# Designing a minibinder against GreA

The target is the bacterial transcription elongation factor GreA.

Target sequence: MKKPVYLTPEGLKRLQDELNHLKTVKRQEISQDFEQALEEGDLRENAGYDEARRAMWQNEARIAQLEDLLSRAVVVEGNGTFETVALGCQVELETEAGERLSLSIVGSHEADIFSGKISDESPLGQALLGKKVGDVVEIKGKRGAQVYTILEIKPL

Starting binder sequence: QEFSVEDFERFVESNGDGEEILQVFRLMFLDSDDIDGETARAFFKLLLEALDKDPDGKEFLEEYEEEFEEFLADFEDEEEEQ

Computed backbone of the complex, before any changes:
């Protein structure tokens, strides 16, 4: 059995919209590209035909990937009260130096460190899951252990 | 989660807020437990360049000077004669 894919409602919607687009609009565009290439003559050395074929394989591969991900999807809603850090929450931390750090815990397929979204499977995500406000968390990194205090847990 | 030096460079170029860039930098090193020294130095150089351009960036450098010096020392203390 493959592992569950945890998604926020927004992440689920985004992946569903992409899948629909690939199965409808993109497939249609690729089909039209094939028809256009066929009208241009010799297919043996037709760059347009080769490009359409590559696009088709890429599109179908992405569709299969998305269908698999969505078949295993478990939606984690981040509303209401959060007593512990869980998927779908935003966490405020305080470093030993007193600096605040804000991050969100999401599933691996939604992770984006540049927007502060940390995977629940990452080292930092794993260290924070299940912790409560006021808990002290030790994060081991290359430069040694860093100590953080959880200040706030709120929904996304 | 995988990210490259190029990914960070694009983020820095699209973001003018030194505090936000510093927070992302910290998250990258907290969330990753296996960044090699060459890659770490490349990230750090990009951070310094971004902070130098930020009006508040000098304040960040002064406030965290010891942290930055220790970071650099970890990757520049050893002289390799290769």
């Amino acid at each position: 059995m493959k592992k569950p894919v945890y998604l926020t409602p927004e992440g689920l919607k985004r992946l569903q919209d992409e899948l629909n687009h690939l199965k409808t609009v993109k497939r249609q565009e690729i089909s039209q590209d094939f028809e256009q290439a066929l009208e241009e003559g010799d297919l043996r050395e037709n760059a347009g035909y080769d490009e359409a074929r590559r696009a088709m394989w890429q599109n179908e591969a992405r569709i299969a990937q998305l269908e698999d991900l969505l078949s295993r999807a478990v939606v984690v809603e981040g509303n209401g009260t959060f007593e512990t850090v869980a998927l779908g929450c935003q966490v405020e931390l305080e470093t030993e130096a007193g600096e605040r750090l804000s991050l969100s815990i999401v599933g691996s397929h939604e992770a984006d460190i540049f927007s502060g979204k940390i995977s629940d499977e990452s080292p930092l995500g794993q260290a924070l899951l299940g912790k409560k406000v006021g808990d002290v968390v030790e994060i081991k990194g290359k430069r040694g252990a860093q100590v953080y205090t959880i200040l706030e847990i709120k929904p996304l | 989660q995988e990210f490259s030096v190029e990914d960070f460079e694009r983020f820095v170029e699209s973001n003018g807020d030194g505090e936000e860039i510093l927070q992302v930098f910290r998250l990258m090193f907290l969330d990753s437990d296996d960044i090699d020294g060459e890659t770490a130095r490349a990230f750090f150089k990009l951070l310094l360049e971004a902070l130098d351009k930020d009006p508040d960036g000098k304040e960040f450098l002064e406030e965290y000077e010891e942290e930055f010096e220790e970071f650099l020392a970890d990757f520049e203390d050893e002289e390799e004669e290769q």

All structures and binding effects described here come from computation, not from measurement.

## 1. What's the binding verdict on F11->L + L27->I?

Unfavorable: weaker binding is predicted than for the starting binder, which remains the reference for comparison. There, binder F11 in helix 1 rests against target F114, while L27 in helix 2 meets target L101, L103 and I113. The mutant has no reliable placement on GreA. Both replacements are hydrophobic, so shape may matter here as well as greasiness.

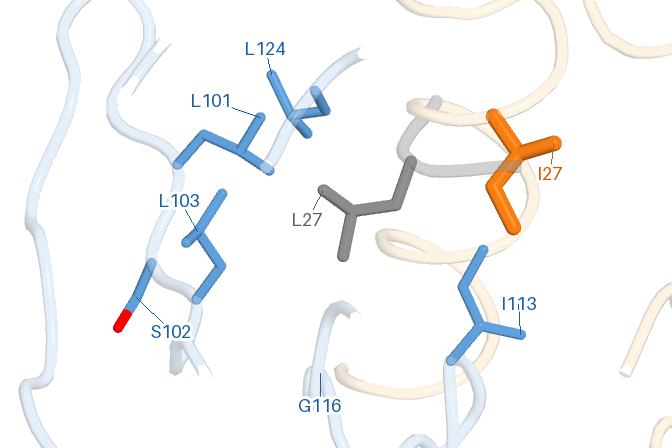
L27->I near target L101, L103 and I113, with the old side chain gray, the new one orange and target residues blue. In every panel, a dashed line is a polar contact in that particular model; only those that persist from model to model count as bonds in the text.

## 2. Does Q1->S + F11->I + F75->W favor binding or disfavor it?

Disfavors it, by prediction. In the reference, Q1 lies against target A111, D112 and I113, F11 against target F114, and F75, just past helix 4, against target K142. The mutant's position is uncertain. Removing the ring at 11 is a possible cause, shared with design 1, but neither design tests it alone.

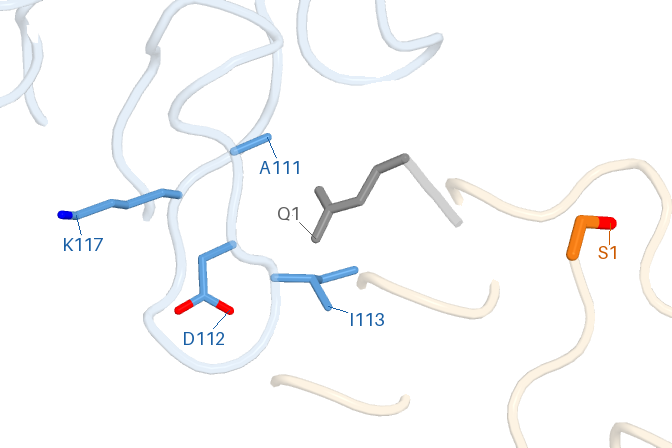
Q1->S beside target A111, D112 and I113.

## 3. How does L30->V + D74->Y change affinity for the target?

Probably lowers it, according to the model. L30 in helix 2 sits against target L101 and Y148, and D74 in helix 4 forms a salt bridge with target R143. Valine has less reach, and tyrosine has no negative charge. Either could matter, and no dependable complex emerges to tell them apart.

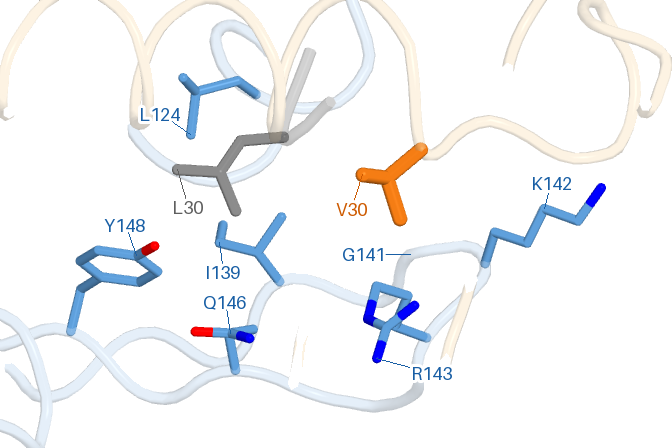
L30->V with target L124, I139 and Y148.

## 4. What's the binding verdict on F3->T + D31->K + F75->H?

Unfavorable, with weaker binding expected. Binder F3 normally covers target I113 and F114, and F75 touches target K142. D31, in helix 2, hydrogen bonds to target S122 and the backbone of L124. Lysine cannot accept hydrogen bonds as aspartate does, which makes it a plausible culprit, though three residues change and the new binding mode is unresolved.

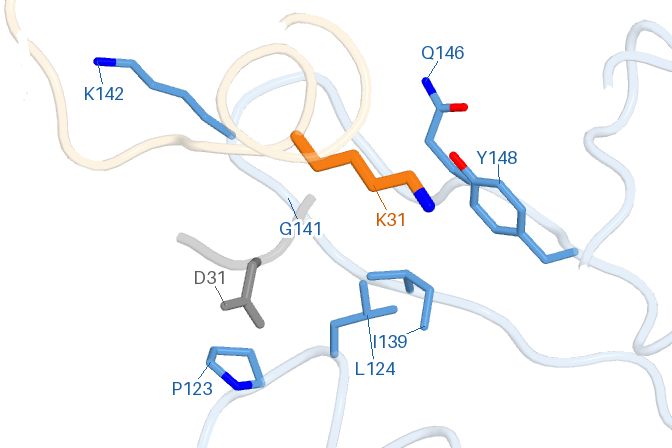
D31->K with target P123, L124 and I139.

## 5. Does F11->W + D74->Q favor binding or disfavor it?

The prediction disfavors it. Tryptophan puts a bulkier ring where F11 meets target F114, and glutamine removes the charge that pairs D74 with target R143. The model cannot place this binder with confidence. Keeping position 11 aromatic is not enough in this combination.

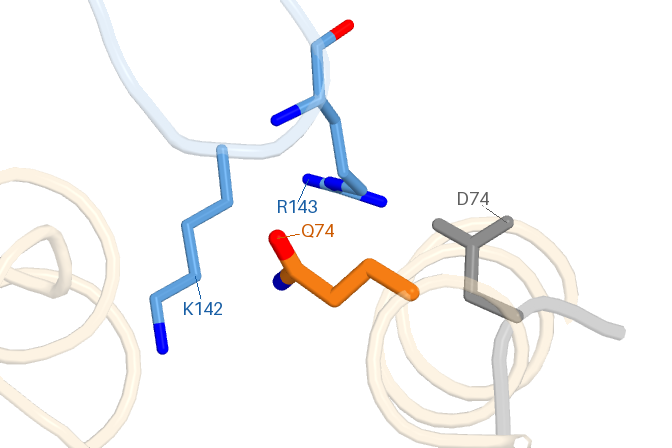
D74->Q near target K142 and R143.

## 6. How does Q1->G + F71->I + D74->A change affinity for the target?

It is predicted to fall. Glycine removes the side chain lying against target A111 to I113. In helix 4, F71 only grazes target R143, but alanine at 74 gives up a salt bridge to it. The docking is again unclear. Designs 3, 5 and 6 all neutralize D74, which suggests, without proving, that its charge helps.

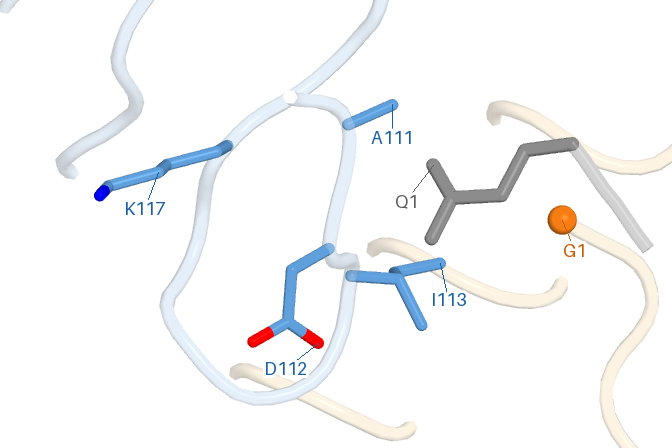
Q1->G beside target A111, D112 and I113.

## 7. What's the binding verdict on Q23->N + M28->I + Y64->H?

Favorable: stronger binding is predicted, and this becomes the reference. In helix 2, Q23 hydrogen bonded to the backbone of target R100 and touched L101. The shorter N23 bonds to the backbone of target S102 instead, while binder R26 picks up the R100 backbone. I28 keeps methionine's contact with target I113. In helix 4, H64 hydrogen bonds to target E99, which tyrosine merely leaned on. The added polar pairing along this target strand may explain the gain.

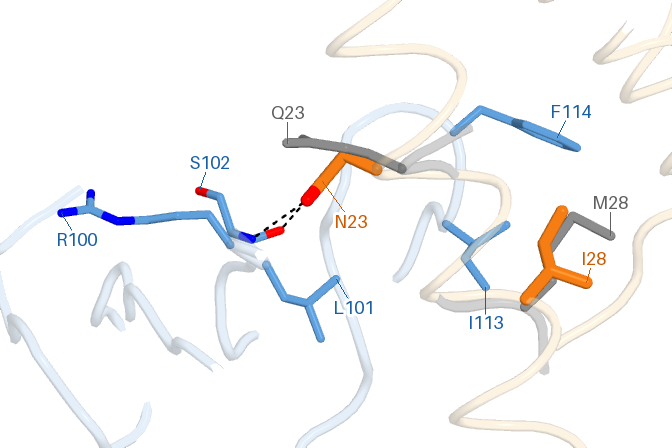
Q23->N + M28->I with target R100, L101, S102 and I113.

## 8. Does E67->K + E70->W favor binding or disfavor it?

Strongly disfavors it, in the prediction. Both positions lie in helix 4, where E67 sits near the like-charged target E99 and E70 just brushes target R143. Lysine at 67 looks sensible on charge alone, but it arrives with a bulky tryptophan that removes an acid near the arginine. With no trustworthy complex, the cause stays open.

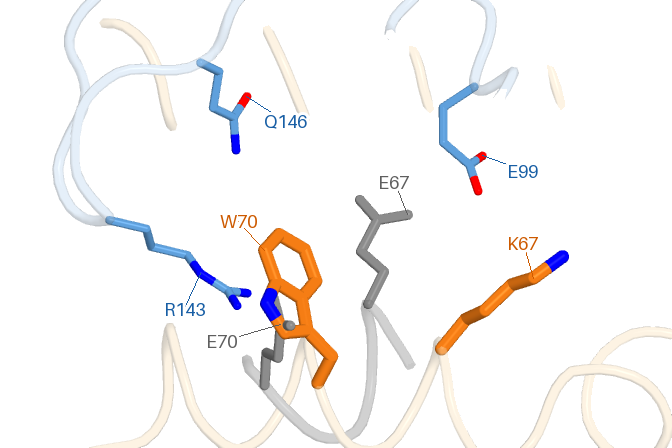
E67->K + E70->W near target E99 and R143.

## 9. How does R26->Q + D33->P + E67->L change affinity for the target?

Probably raises it, the model suggests, so all three mutations carry forward. Q26 keeps contact with target L101 but surrenders arginine's salt bridge to E99 and hydrogen bond to R100. L67 lies against target E99 without glutamate's repulsion.

In the loop after helix 2, D33 hardly engaged the target. P33 nestles against target P123 and I139 and makes a backbone hydrogen bond with K142. Binder D31 also gains contact with target I118, while L30 loses I139. A better-seated loop and less charge conflict plausibly outweigh the losses.

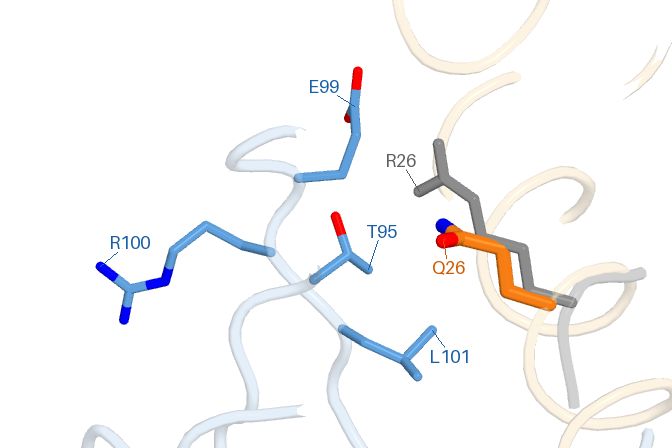
R26->Q beside target E99, R100 and L101.

## 10. What's the binding verdict on N23->S + Q26->N?

Very unfavorable: much weaker binding is predicted. Both mutations shorten polar side chains on helix 2. In the reference, N23 bonds to the backbone of target S102 and Q26 touches target L101. The replacements may fall short of that strand, although the mutant's placement is too uncertain to show it.

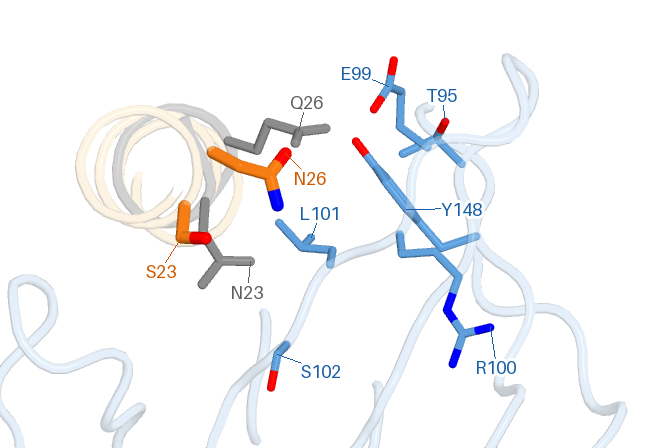
N23->S + Q26->N near target L101 and S102.

## 11. Does N23->L + D31->L favor binding or disfavor it?

Disfavors it, as modeled. L23 touches target L101 but cannot keep asparagine's hydrogen bond to S102. L31 contacts target I113, I118 and L124, yet loses aspartate's bonds to S122 and the L124 backbone. Binder P33 also lets go of target P123, and F75 of R143. Extra hydrophobic contact seems a poor trade for well-placed hydrogen bonds.

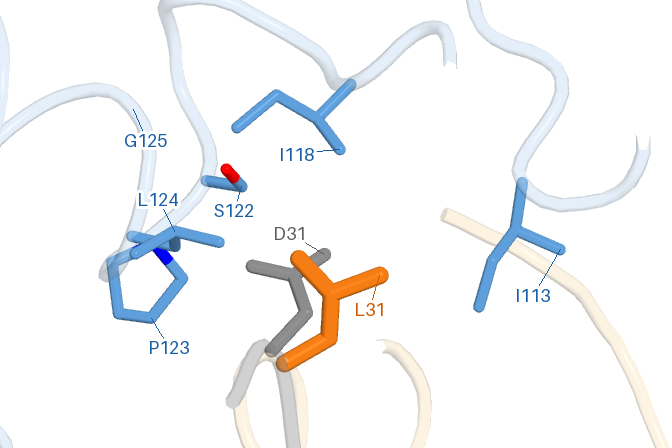
D31->L among target I113, I118, S122 and L124.

## 12. How does D7->T + N23->E + L30->Q change affinity for the target?

The model expects it to drop sharply. In the reference, D7 in helix 1 touches target F114, N23 bonds to target S102, and L30 sits against target L101, L124 and Y148. Glutamate lacks asparagine's side-chain hydrogen bond donor, and glutamine brings a polar group into a greasy patch. Both are suspects, but no reliable structure settles it.

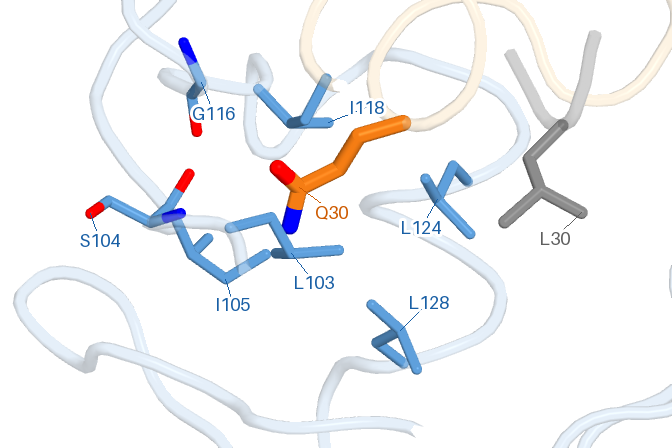
L30->Q with target L103, I118 and L124.

## 13. What's the binding verdict on E20->V + I35->W + E70->M?

Very unfavorable, with far weaker binding expected and no clear binding mode. All three original residues only skim the target: E20 in helix 2 at F114, loop residue I35 at K142 and R143, and E70 at A97. Such light contacts do not explain so large a loss.

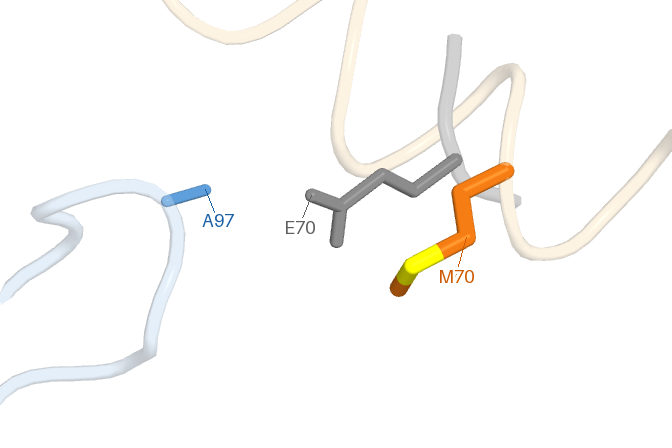
E70->M near target A97.

## 14. Does L22->M + L30->I favor binding or disfavor it?

The prediction goes against it. Position 22 in helix 2 has no consistent target contact with either side chain. I30 keeps target L124 and Y148 but loses L101. Next door, binder D31 loses contact with target I118 and L124, including the hydrogen bond to L124's backbone. Isoleucine branches closer to the backbone than leucine, which may unsettle this end of the helix.

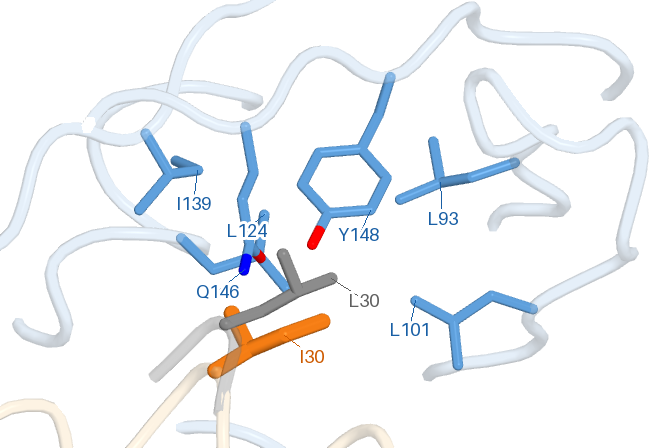
L30->I with target L101, L124 and Y148.

## 15. How does F25->L + S32->I + A73->R change affinity for the target?

Probably raises it, by prediction, making this the new reference. Neither position 25 in helix 2 nor 73 in helix 4 steadily touches the target, before or after. Loop residue I32 grazes target I113 and K142, where serine had no lasting contact.

The larger changes are elsewhere. Binder F29 gains a backbone hydrogen bond with target K142 and settles against K142 and R143. P33 loses its own bond to K142 and its contact with target P123, and binder F8 loses target F114. The benefit appears indirect and cannot be assigned to one mutation.

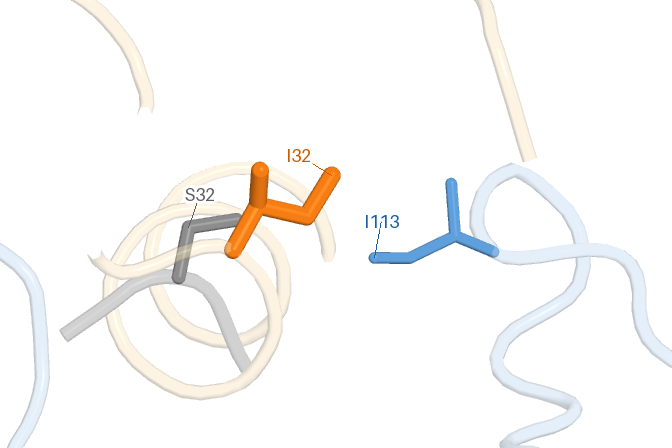
S32->I near target I113.

## 16. What's the binding verdict on N23->L + I28->A + F71->Y?

Very unfavorable: the model predicts much weaker binding and finds no convincing complex. Leucine again removes the side chain that bonds to target S102. Alanine shrinks the one touching target I113, and tyrosine adds a hydroxyl to the ring against target R143. Every replacement of N23 has fared worse, though always alongside other mutations.

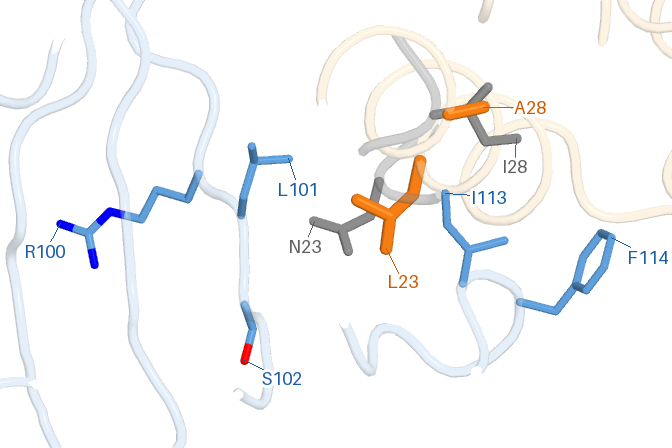
N23->L + I28->A with target L101, S102 and I113.

## 17. Does F3->L + F71->D + F75->Y favor binding or disfavor it?

Disfavors it, computationally. L3 preserves the contacts with target I113 and F114, and Y75 loses phenylalanine's faint touch on target R143. D71 trades ring packing for a salt bridge to R143, but binder E70 loses its own bridge to that arginine, and L30 loses target Q146. The new charge pair may simply replace an existing one at the cost of a useful ring.

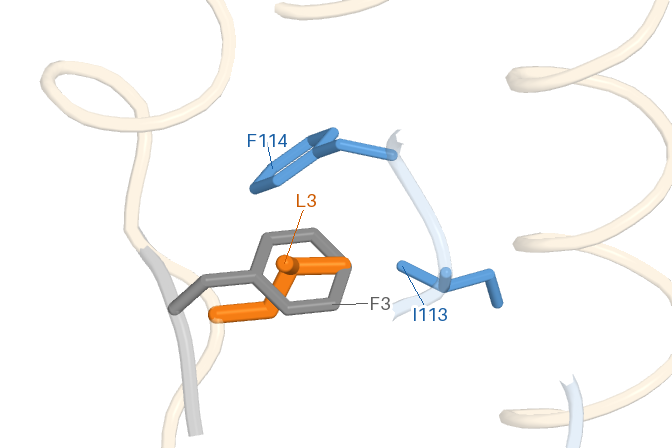
F3->L beside target I113 and F114.

## 18. How does F3->P + I35->L change affinity for the target?

It is predicted to rise, and the reference takes on both mutations. P3 keeps target F114 but gives up I113. Like isoleucine, L35 touches target K142 and hydrogen bonds to it through the binder's backbone. Binder P33 regains target P123, and A40 in helix 3 now meets K142. The gain may come from a better fit around this target loop, though the two mutations are not tested separately.

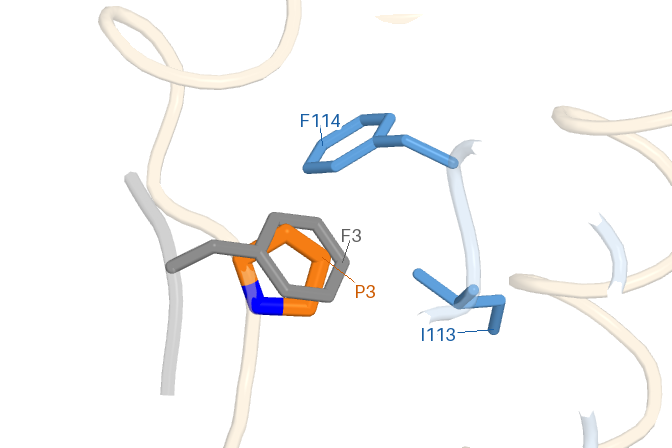
F3->P beside target I113 and F114.

## 19. What's the binding verdict on D7->K + L22->F + D74->L?

Very unfavorable, with much weaker binding predicted. K7 touches target F114 as aspartate did, and position 22 still makes no steady contact. L74 loses the salt bridge to target R143 and hardly reaches it.

Binder P33 and D34 gain hydrogen bonds to the backbone of target K142, and P33 gains target I139. However, F29 loses its bond to K142, N23 its packing against target S102, and L27 its contact with target I118. The missing salt bridge is a plausible contributor, in line with the other D74 replacements.

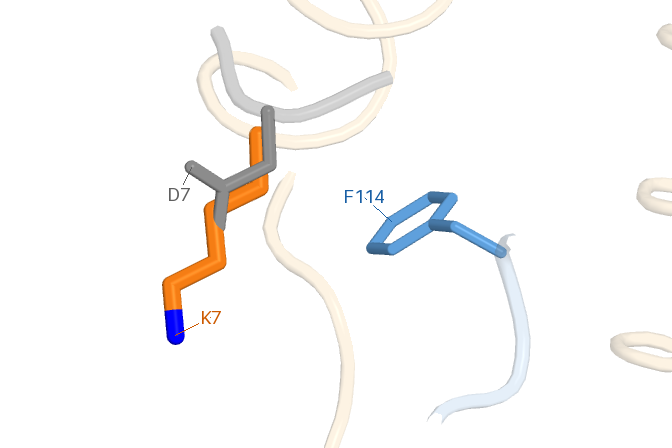
D7->K beside target F114.

## The best design and what GreA wants

Design 18 is the best overall, with a confidently modeled interface and far stronger predicted binding than the start. It combines the mutations of designs 7, 9, 15 and 18.

Final binder sequence: QEPSVEDFERFVESNGDGEEILNVLQLIFLDIPDLDGETARAFFKLLLEALDKDPDGKEFLEEHEELFEEFLRDFEDEEEEQ

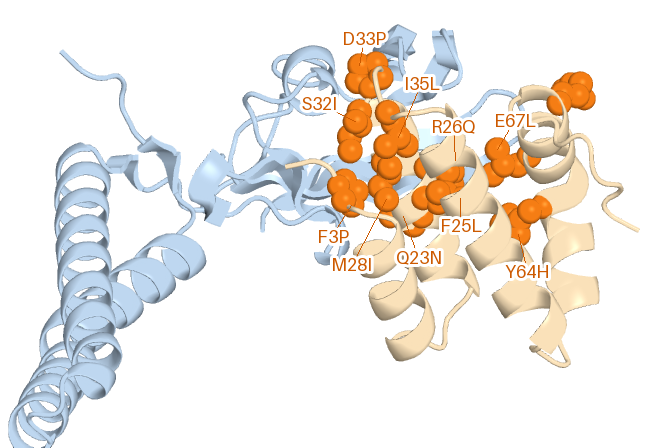
The final complex, with the target pale blue, the binder pale orange and side chains that differ from the start as orange spheres.

Since every design changes several residues, these preferences are inferences. The predictions favor a hydrophobic center on binder helix 2: leucine at 27 against target L101, L103, I113 and I118, isoleucine at 28 against I113, and leucine at 30 against L124, I139 and Y148. Target F114 is covered by binder P3, D7, F8, F11 and V24, with phenylalanine the preferred choice at 11.

Around that center, they favor polar side chains of the right length. Binder N23 bonds to the backbone of target S102, Q26 rests on L101, and D31 bonds to S122 and the L124 backbone. Target E99 suits a hydrogen bonding histidine at 64 and an uncharged leucine at 67.

At the target loop bearing K142 and R143, the predictions favor backbone hydrogen bonds from binder F29 and L35, with P33 packed nearby. They also favor acids at 70 and 74 and a phenylalanine at 71, all facing R143.

The changes to avoid, on these predictions, are neutralizing D74, replacing N23 or D31 with residues that cannot make the same hydrogen bonds, and putting beta-branched side chains at 27 or 30 or a polar one at 30.